# Swapping side chains on a terminase minibinder

The target is a terminase sequence from a viral metagenome, possibly a single domain of the protein. The binder is a helical minibinder of 65 residues.

Target sequence: MTSLEPGIHIVSIMELKQVRKQSKKPVTVYFINRRKYFQPYPDTMKRYDNIYRRFSSKDPENRRRIAMDGSSYENMYRRKIMNTGRALAKMRTMAEKSREKPVYLVSENDFPDARIIKEIVEAQIGNEVW

Starting binder: MEETLRRFERWVRSQPFVRAEVRAAALRRAEAAMAARDEAELRERLREVQRRFFDDLLAYLERRQ

A model of the two together, with the target as the first chain:
């Protein structure tokens, strides 16, 4: 399976369980949402929540999209991560390990944190992101 | 080759909260990469500039800690 190849892989908790059953070796895993240095700025979350609460829509996905845009969530999250030395150092370790073995980023919510981290890690490896 | 350089420079300038010193060094190194003989060599040099950019950023942030 491609999920067992070297590289950065984003998985849910359920997918992680599947990977652990298939792998005979301990897997390299990072729980993105549990590490403070990978969490968004509190102000970003406050703005997101305020917009989400105030915007009226029958479609929850549309509410989330509007709150994400209005808070500039992705831009502010990238700013936080790129300005946090511990996060950058950890992502450098992820990049180094991913050249030899699969590295799993566990995403436990609907925010794009793990995807953004994957993008930054892959940029640190030297993948063309431009 | 100039289009590739411009795409790279756009990427560098779009990185949020990157210190001006780190950004300027990356842009200077990217311009120097135009000494490459062809597109493939240019891309390899730009990948190295990209890797150096993250190293410089980390070093900068560690000095501020």
């Amino acid at each position: 399976m491609t999920s067992l190849e070297p590289g950065i892989h984003i998985v849910s908790i359920m997918e992680l369980k599947q990977v652990r059953k298939q792998s005979k070796k301990p897997v390299t895993v990072y729980f993105i949402n549990r590490r403070k240095y990978f969490q968004p700025y509190p102000d970003t979350m406050k703005r997101y929540d305020n917009i989400y609460r105030r915007f009226s829509s029958k479609d929850p996905e549309n509410r989330r999209r509007i709150a994400m845009d209005g808070s500039s969530y992705e831009n502010m999250y990238r700013r936080k991560i790129m300005n946090t030395g511990r996060a950058l150092a950890k992502m450098r370790t992820m990049a180094e390990k991913s050249r030899e073995k699969p590295v799993y980023l566990v995403s436990e919510n609907d925010f794009p944190d793990a995807r953004i981290i994957k993008e930054i890690v892959e940029a640190q490896i030297g993948n063309e992101v431009w | 080759m100039e289009e590739t350089l411009r795409r790279f420079e756009r990427w560098v300038r779009s990185q949020p909260f990157v210190r001006a010193e780190v950004r300027a060094a990356a842009l200077r190194r990217a311009e120097a990469a135009m000494a490459a003989r062809d597109e493939a060599e240019l891309r390899e040099r730009l990948r190295e500039v990209q890797r150096r950019f993250f190293d410089d950023l980390l070093a900068y942030l560690e000095r501020r800690q």

The site spans helical target residues from Arg79 to Arg92 and Ile120 to Ile125, plus the tail ending at Trp130. Below, residues numbered up to 65 are the binder's, and higher numbers are the target's. Each mutant is built on, and compared with, the best design so far, called the working design. All structures and changes in binding are computed, not measured.

## 1. Gln15Arg + Arg51Gln

Problem: Loop residue Gln15 grazes Met82, and Arg51, in helix 3, rests on Ile125. Does Gln15Arg + Arg51Gln improve predicted recognition of the target?

Solution: No, it worsens sharply. No reliable pose emerges, so neither swap can be singled out. The starting design stays.

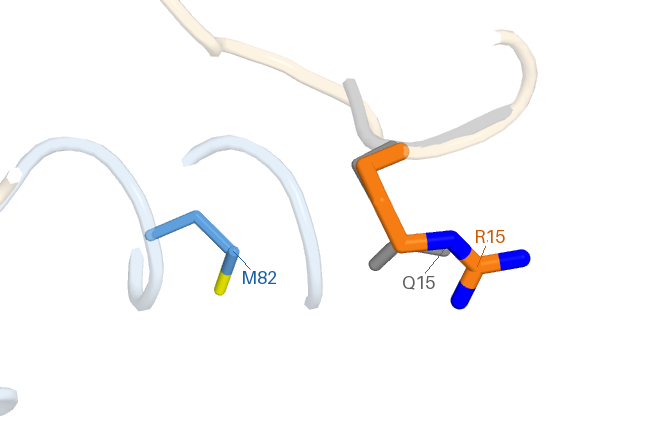
Gln15Arg near Met82, overlaid on the earlier pose, with the old side chain gray, the new one orange and the target blue. Only one of the repeated predictions is pictured each time, with dashes for its possible hydrogen bonds; the discussion ignores those that don't recur across predictions.

## 2. Phe17Trp

Problem: Phe17, in the loop after helix 1, lies against Arg79. Is Phe17Trp a predicted gain, loss or neutral change for binding?

Solution: A gain, and this becomes the working design. Trp17 keeps Arg79, reaches Met82 and makes a backbone hydrogen bond with Asn83. The broader ring probably covers more surface, although Pro16 leaves Arg78 and Leu58 leaves Gly85.

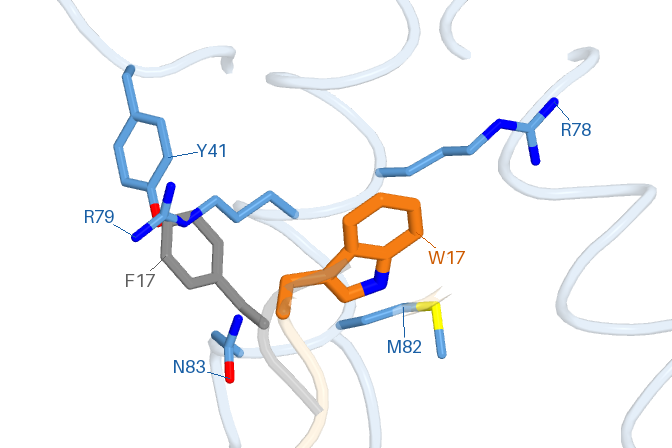
Phe17Trp beside Arg79, Met82 and Asn83.

## 3. Gln50Phe + Leu58Trp

Problem: In helix 3, Gln50 hydrogen-bonds to Trp130 and the backbone of Ala123 and Asn127, while Leu58 touches Leu88 and Ala89. Would you expect Gln50Phe + Leu58Trp to destabilise the complex?

Solution: Yes, severely; the model cannot place the binder with confidence. Phenylalanine cannot reproduce the amide's hydrogen bonds, and tryptophan may be too bulky. Both are dropped.

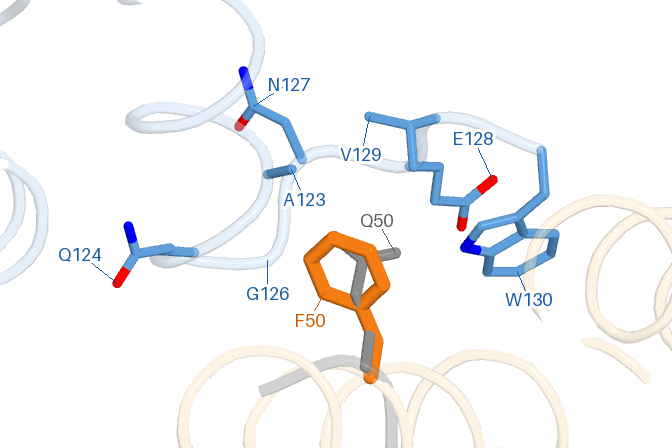
Gln50Phe near Ala123, Asn127 and Trp130, overlaid on the earlier pose.

## 4. Gln50Phe + Asp55Thr

Problem: Gln50 bonds to the target's tail, and Asp55, further along helix 3, forms a salt bridge with Arg92. Does Gln50Phe + Asp55Thr improve modelled recognition?

Solution: No, it falls steeply, and the pose is uncertain. Losing hydrogen bonds and a charge pair together is a plausible cause. Neither swap is kept.

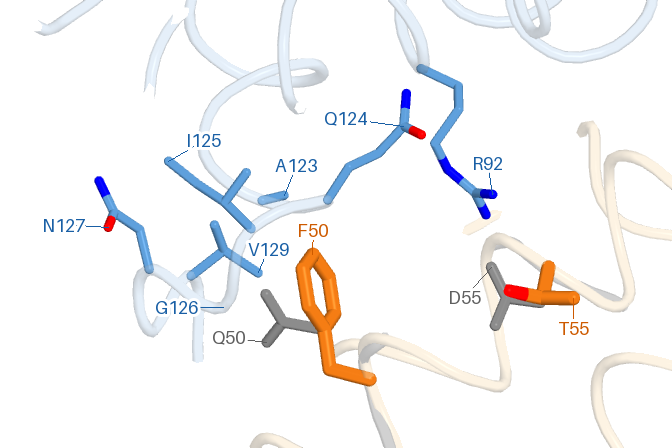
Gln50Phe + Asp55Thr near Arg92, Ala123 and Asn127, overlaid on the earlier pose.

## 5. Arg43Met + Phe54Trp

Problem: On helix 3, Arg43 pairs with Glu128, and Phe54 nestles against Met82, Ala123 and Gln124. Label Arg43Met + Phe54Trp as gain, loss or neutral for predicted binding.

Solution: A large loss, with no dependable pose. Methionine has no charge to offer Glu128, and tryptophan may crowd its neighbours. The working design stands.

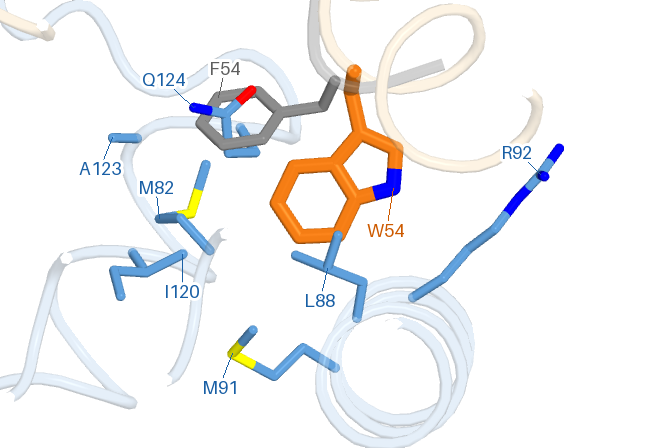
Phe54Trp among Met82, Leu88, Ala123 and Gln124.

## 6. Pro16Asp + Trp17Phe

Problem: In the loop, Pro16 has no lasting target contact, while Trp17 meets Arg79, Met82 and Asn83. Would you expect Pro16Asp + Trp17Phe to destabilise the complex?

Solution: No, it is likely stabilised, and both swaps carry forward. Asp16 forms a salt bridge with Arg79, Phe17 touches Arg79 and Met82, and Arg47 reaches Gly126. Only Asp16 now differs from the starting design, so its charge pairing probably explains the advance.

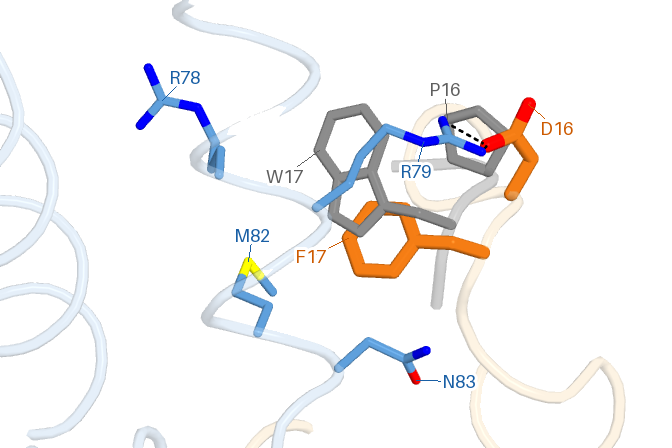
Pro16Asp + Trp17Phe beside Arg79, Met82 and Asn83.

## 7. Leu61Phe

Problem: Leu61, late in helix 3, sits against Asn83 and Gly85. Does Leu61Phe improve predicted recognition?

Solution: No, it worsens, so leucine stays. Phe61 keeps both partners and adds Leu88, while Leu58 reaches Arg92. These contacts do not explain the decline.

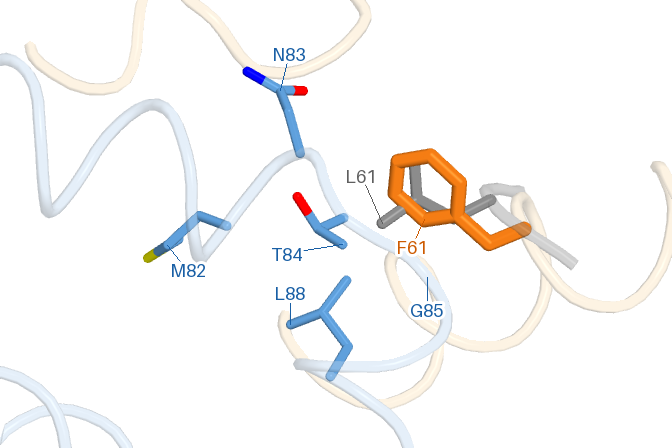
Leu61Phe near Asn83, Gly85 and Leu88.

## 8. Arg19Pro + Val22Ile

Problem: Neither Arg19, in the loop, nor Val22, in helix 2, consistently touches the target. Is Arg19Pro + Val22Ile a computed gain, loss or neutral change?

Solution: A gain, and both join the working design. The new residues also stay off the target, but Phe17 now touches Asn83, Leu58 meets Arg92 and Leu61 meets Leu88. Arg7 loses its hydrogen bond to Trp130's backbone. The effect seems indirect, perhaps through a stiffer loop or better internal packing.

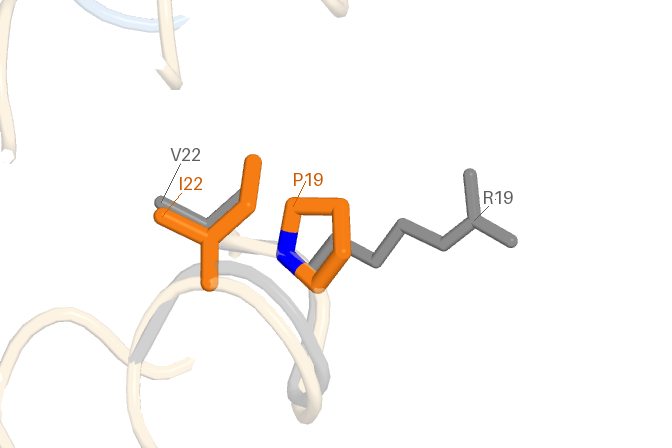
Arg19Pro + Val22Ile, with no target residue near enough to draw.

## 9. Phe8Leu + Gln65Lys

Problem: Phe8, in helix 1, leans on Trp130, and the terminal Gln65 brushes Gly85 and Arg86. Would you expect Phe8Leu + Gln65Lys to destabilise the complex?

Solution: No, stability likely stays about the same, and neither swap is adopted. Leu8 still touches Trp130, while Lys65 finds no regular partner. Trp11 trades Trp130 for Met82, and Thr4 and Arg47 pick up Trp130. An aromatic ring at position 8 appears dispensable here.

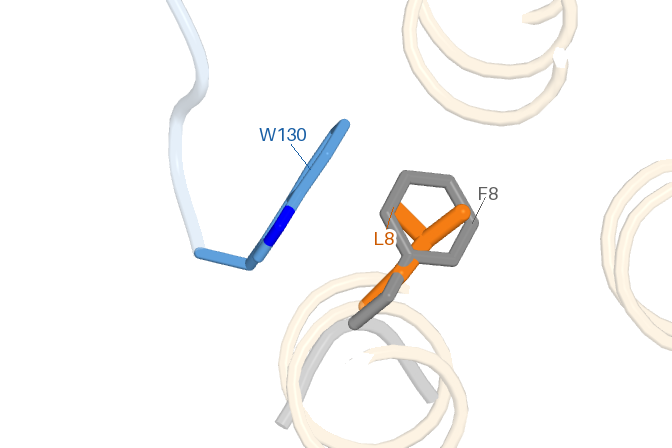
Phe8Leu beside Trp130.

## 10. Asp55Gln

Problem: Asp55 holds its salt bridge with Arg92. Does Asp55Gln improve modelled recognition?

Solution: No, it worsens, and aspartate remains. Gln55 only skims Arg92, and Leu61 slips off Leu88. This lone swap suggests that the negative charge matters and a neutral polar group cannot replace it.

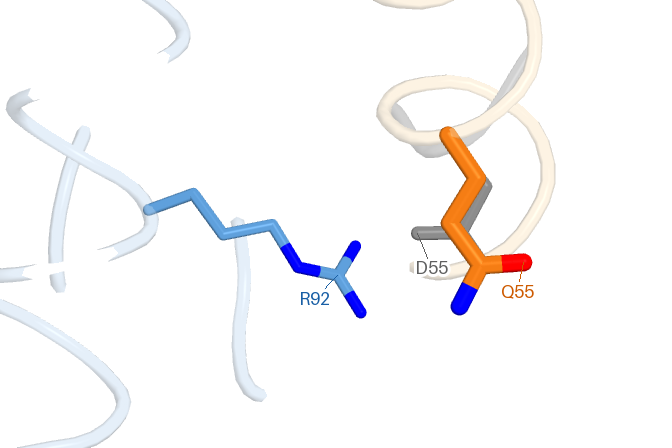
Asp55Gln beside Arg92.

## 11. Phe8Tyr + Gln50Asp

Problem: Phe8 touches Trp130. Gln50 now hydrogen-bonds to the backbone of Ala123, Asn127 and Val129, and lies against Val129 and Trp130. Label Phe8Tyr + Gln50Asp as a predicted gain, loss or neutral change.

Solution: A large loss, with no trustworthy pose, so both are discarded. Aspartate is shorter than glutamine and cannot donate hydrogen bonds to backbone carbonyls. That may explain the result, though tyrosine's share is unknown.

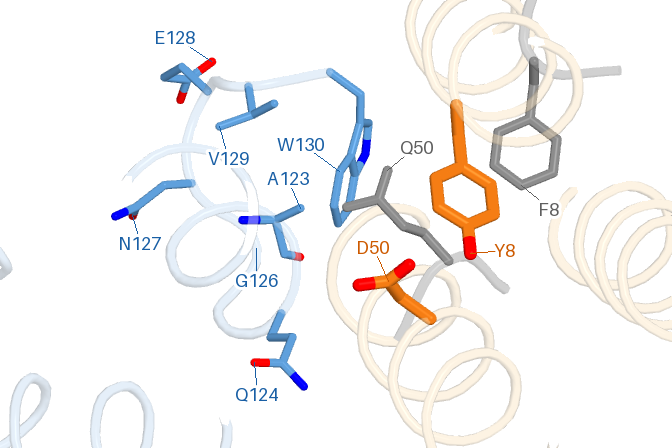
Phe8Tyr + Gln50Asp near Ala123, Asn127, Val129 and Trp130.

## 12. Gln50Val + Leu61His

Problem: Gln50 bonds to the target backbone, while Leu61 touches Asn83, Gly85 and Leu88. Would you expect Gln50Val + Leu61His to destabilise the complex?

Solution: Yes, it is likely destabilised, and neither is retained. Val50 touches Ala123 and Trp130 without hydrogen bonding. His61 keeps leucine's partners and bonds to Met82's backbone. Arg7 and Arg47 gain backbone bonds too, but Arg51 leaves Ile125 and Gly126 and nears the like-charged Arg99. The additions apparently fail to offset these costs.

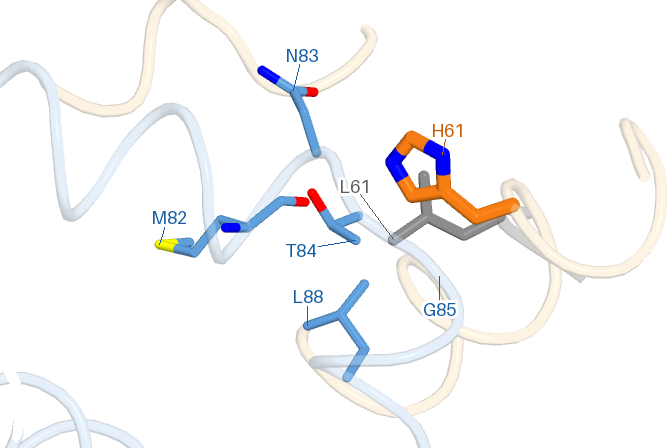
Leu61His near Met82, Asn83, Gly85 and Leu88.

## 13. Arg43Tyr + Asp55Tyr

Problem: Arg43 and Asp55 form salt bridges with Glu128 and Arg92, respectively. Does Arg43Tyr + Asp55Tyr improve predicted recognition?

Solution: No, it deteriorates greatly, and the binder's placement becomes unclear. Uncharged rings probably cannot stand in for these charge pairs. The working design is unchanged.

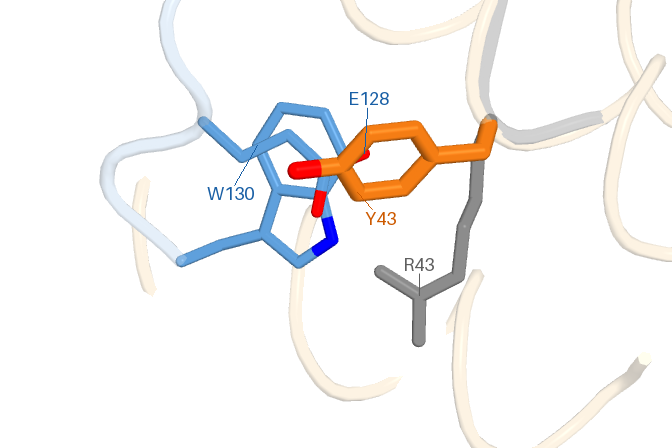
Arg43Tyr near Glu128 and Trp130, overlaid on the earlier pose.

## 14. Phe8Lys + Gln50Ser

Problem: Phe8 and Gln50 both touch Trp130, and Gln50 also bonds to the nearby backbone. Is Phe8Lys + Gln50Ser a computed gain, loss or neutral change?

Solution: A large loss, so both are left behind. Lys8 pairs with Glu128, while Arg43 loses that bridge and Leu46 leaves Trp130. Ser50 touches Gln124 but bonds only to Ala123's backbone. The grip on the tail seems to unravel, despite extra packing by Phe54 and Leu57.

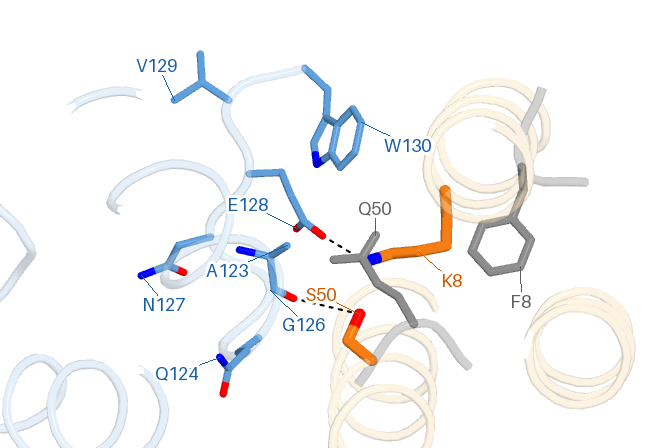
Phe8Lys + Gln50Ser near Ala123, Gln124, Glu128 and Trp130.

## 15. Arg7Phe + Leu57Ile

Problem: Arg7, in helix 1, lies along Trp130, and Leu57, in helix 3, meets Leu88. Would you expect Arg7Phe + Leu57Ile to destabilise the complex?

Solution: Yes, markedly, and no convincing pose is found. The old contacts offer no clear explanation, since both replacements could in principle pack too. Neither is kept.

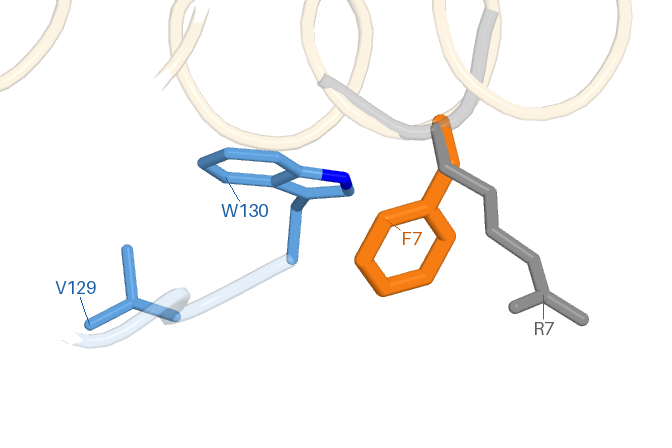
Arg7Phe near Val129 and Trp130, overlaid on the earlier pose.

## 16. Arg43Tyr

Problem: Arg43 pairs with Glu128. Does Arg43Tyr alone improve modelled recognition?

Solution: No, it worsens greatly, so arginine stays. Tyr43 settles against Trp130 instead. Arg47 stops packing against Glu128, Gln50 loses its bond to Val129, and Phe17 leaves Asn83. The salt bridge probably helps position the tail, consistent with the other Arg43 mutants.

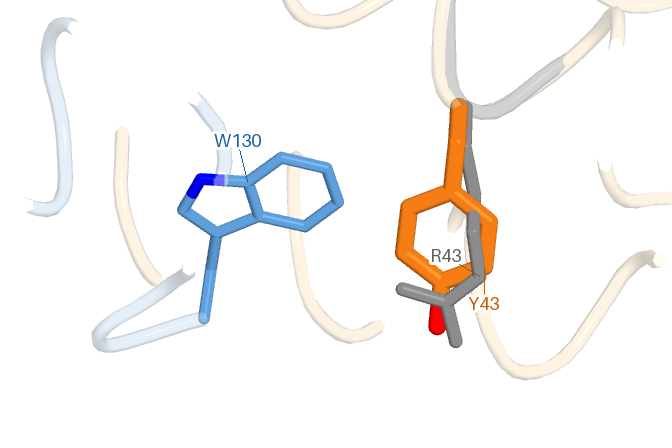
Arg43Tyr beside Trp130, with the old binder overlaid on the new pose.

## What the predictions favor

The best design is mutant 8, which carries Pro16Asp + Arg19Pro + Val22Ile. It has a confidently modelled interface and is predicted to bind far better than the start.

Final binder: MEETLRRFERWVRSQDFVPAEIRAAALRRAEAAMAARDEAELRERLREVQRRFFDDLLAYLERRQ

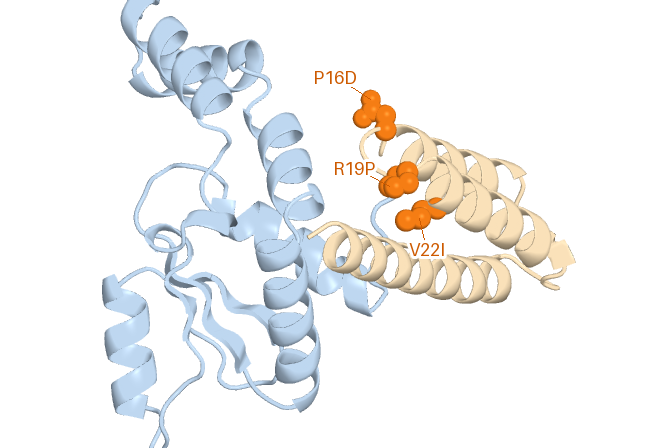
The final complex, with the target pale blue, the binder pale orange and side chains that differ from the start as orange spheres.

The predictions favor complementary charges: Asp16 facing Arg79, Asp55 facing Arg92, and Arg43 and Arg47 facing Glu128. They also favor glutamine at 50, whose long amide side chain reaches the target backbone. Every mutant replacing it fares worse, though each carries a second swap.

Nonpolar packing completes the modelled interface. Phe17 and Phe54 cover Met82, leucines 57, 58 and 61 meet Leu88, and Phe8, Trp11 and Leu46 surround Trp130. Away from the target, Pro19 and Ile22 are favored as a pair.

The predictions argue against removing the charges at 43 and 55, replacing Gln50, or putting phenylalanine at 61. Bulkier rings at 54 and 58 remain suspect, having appeared only in double mutants.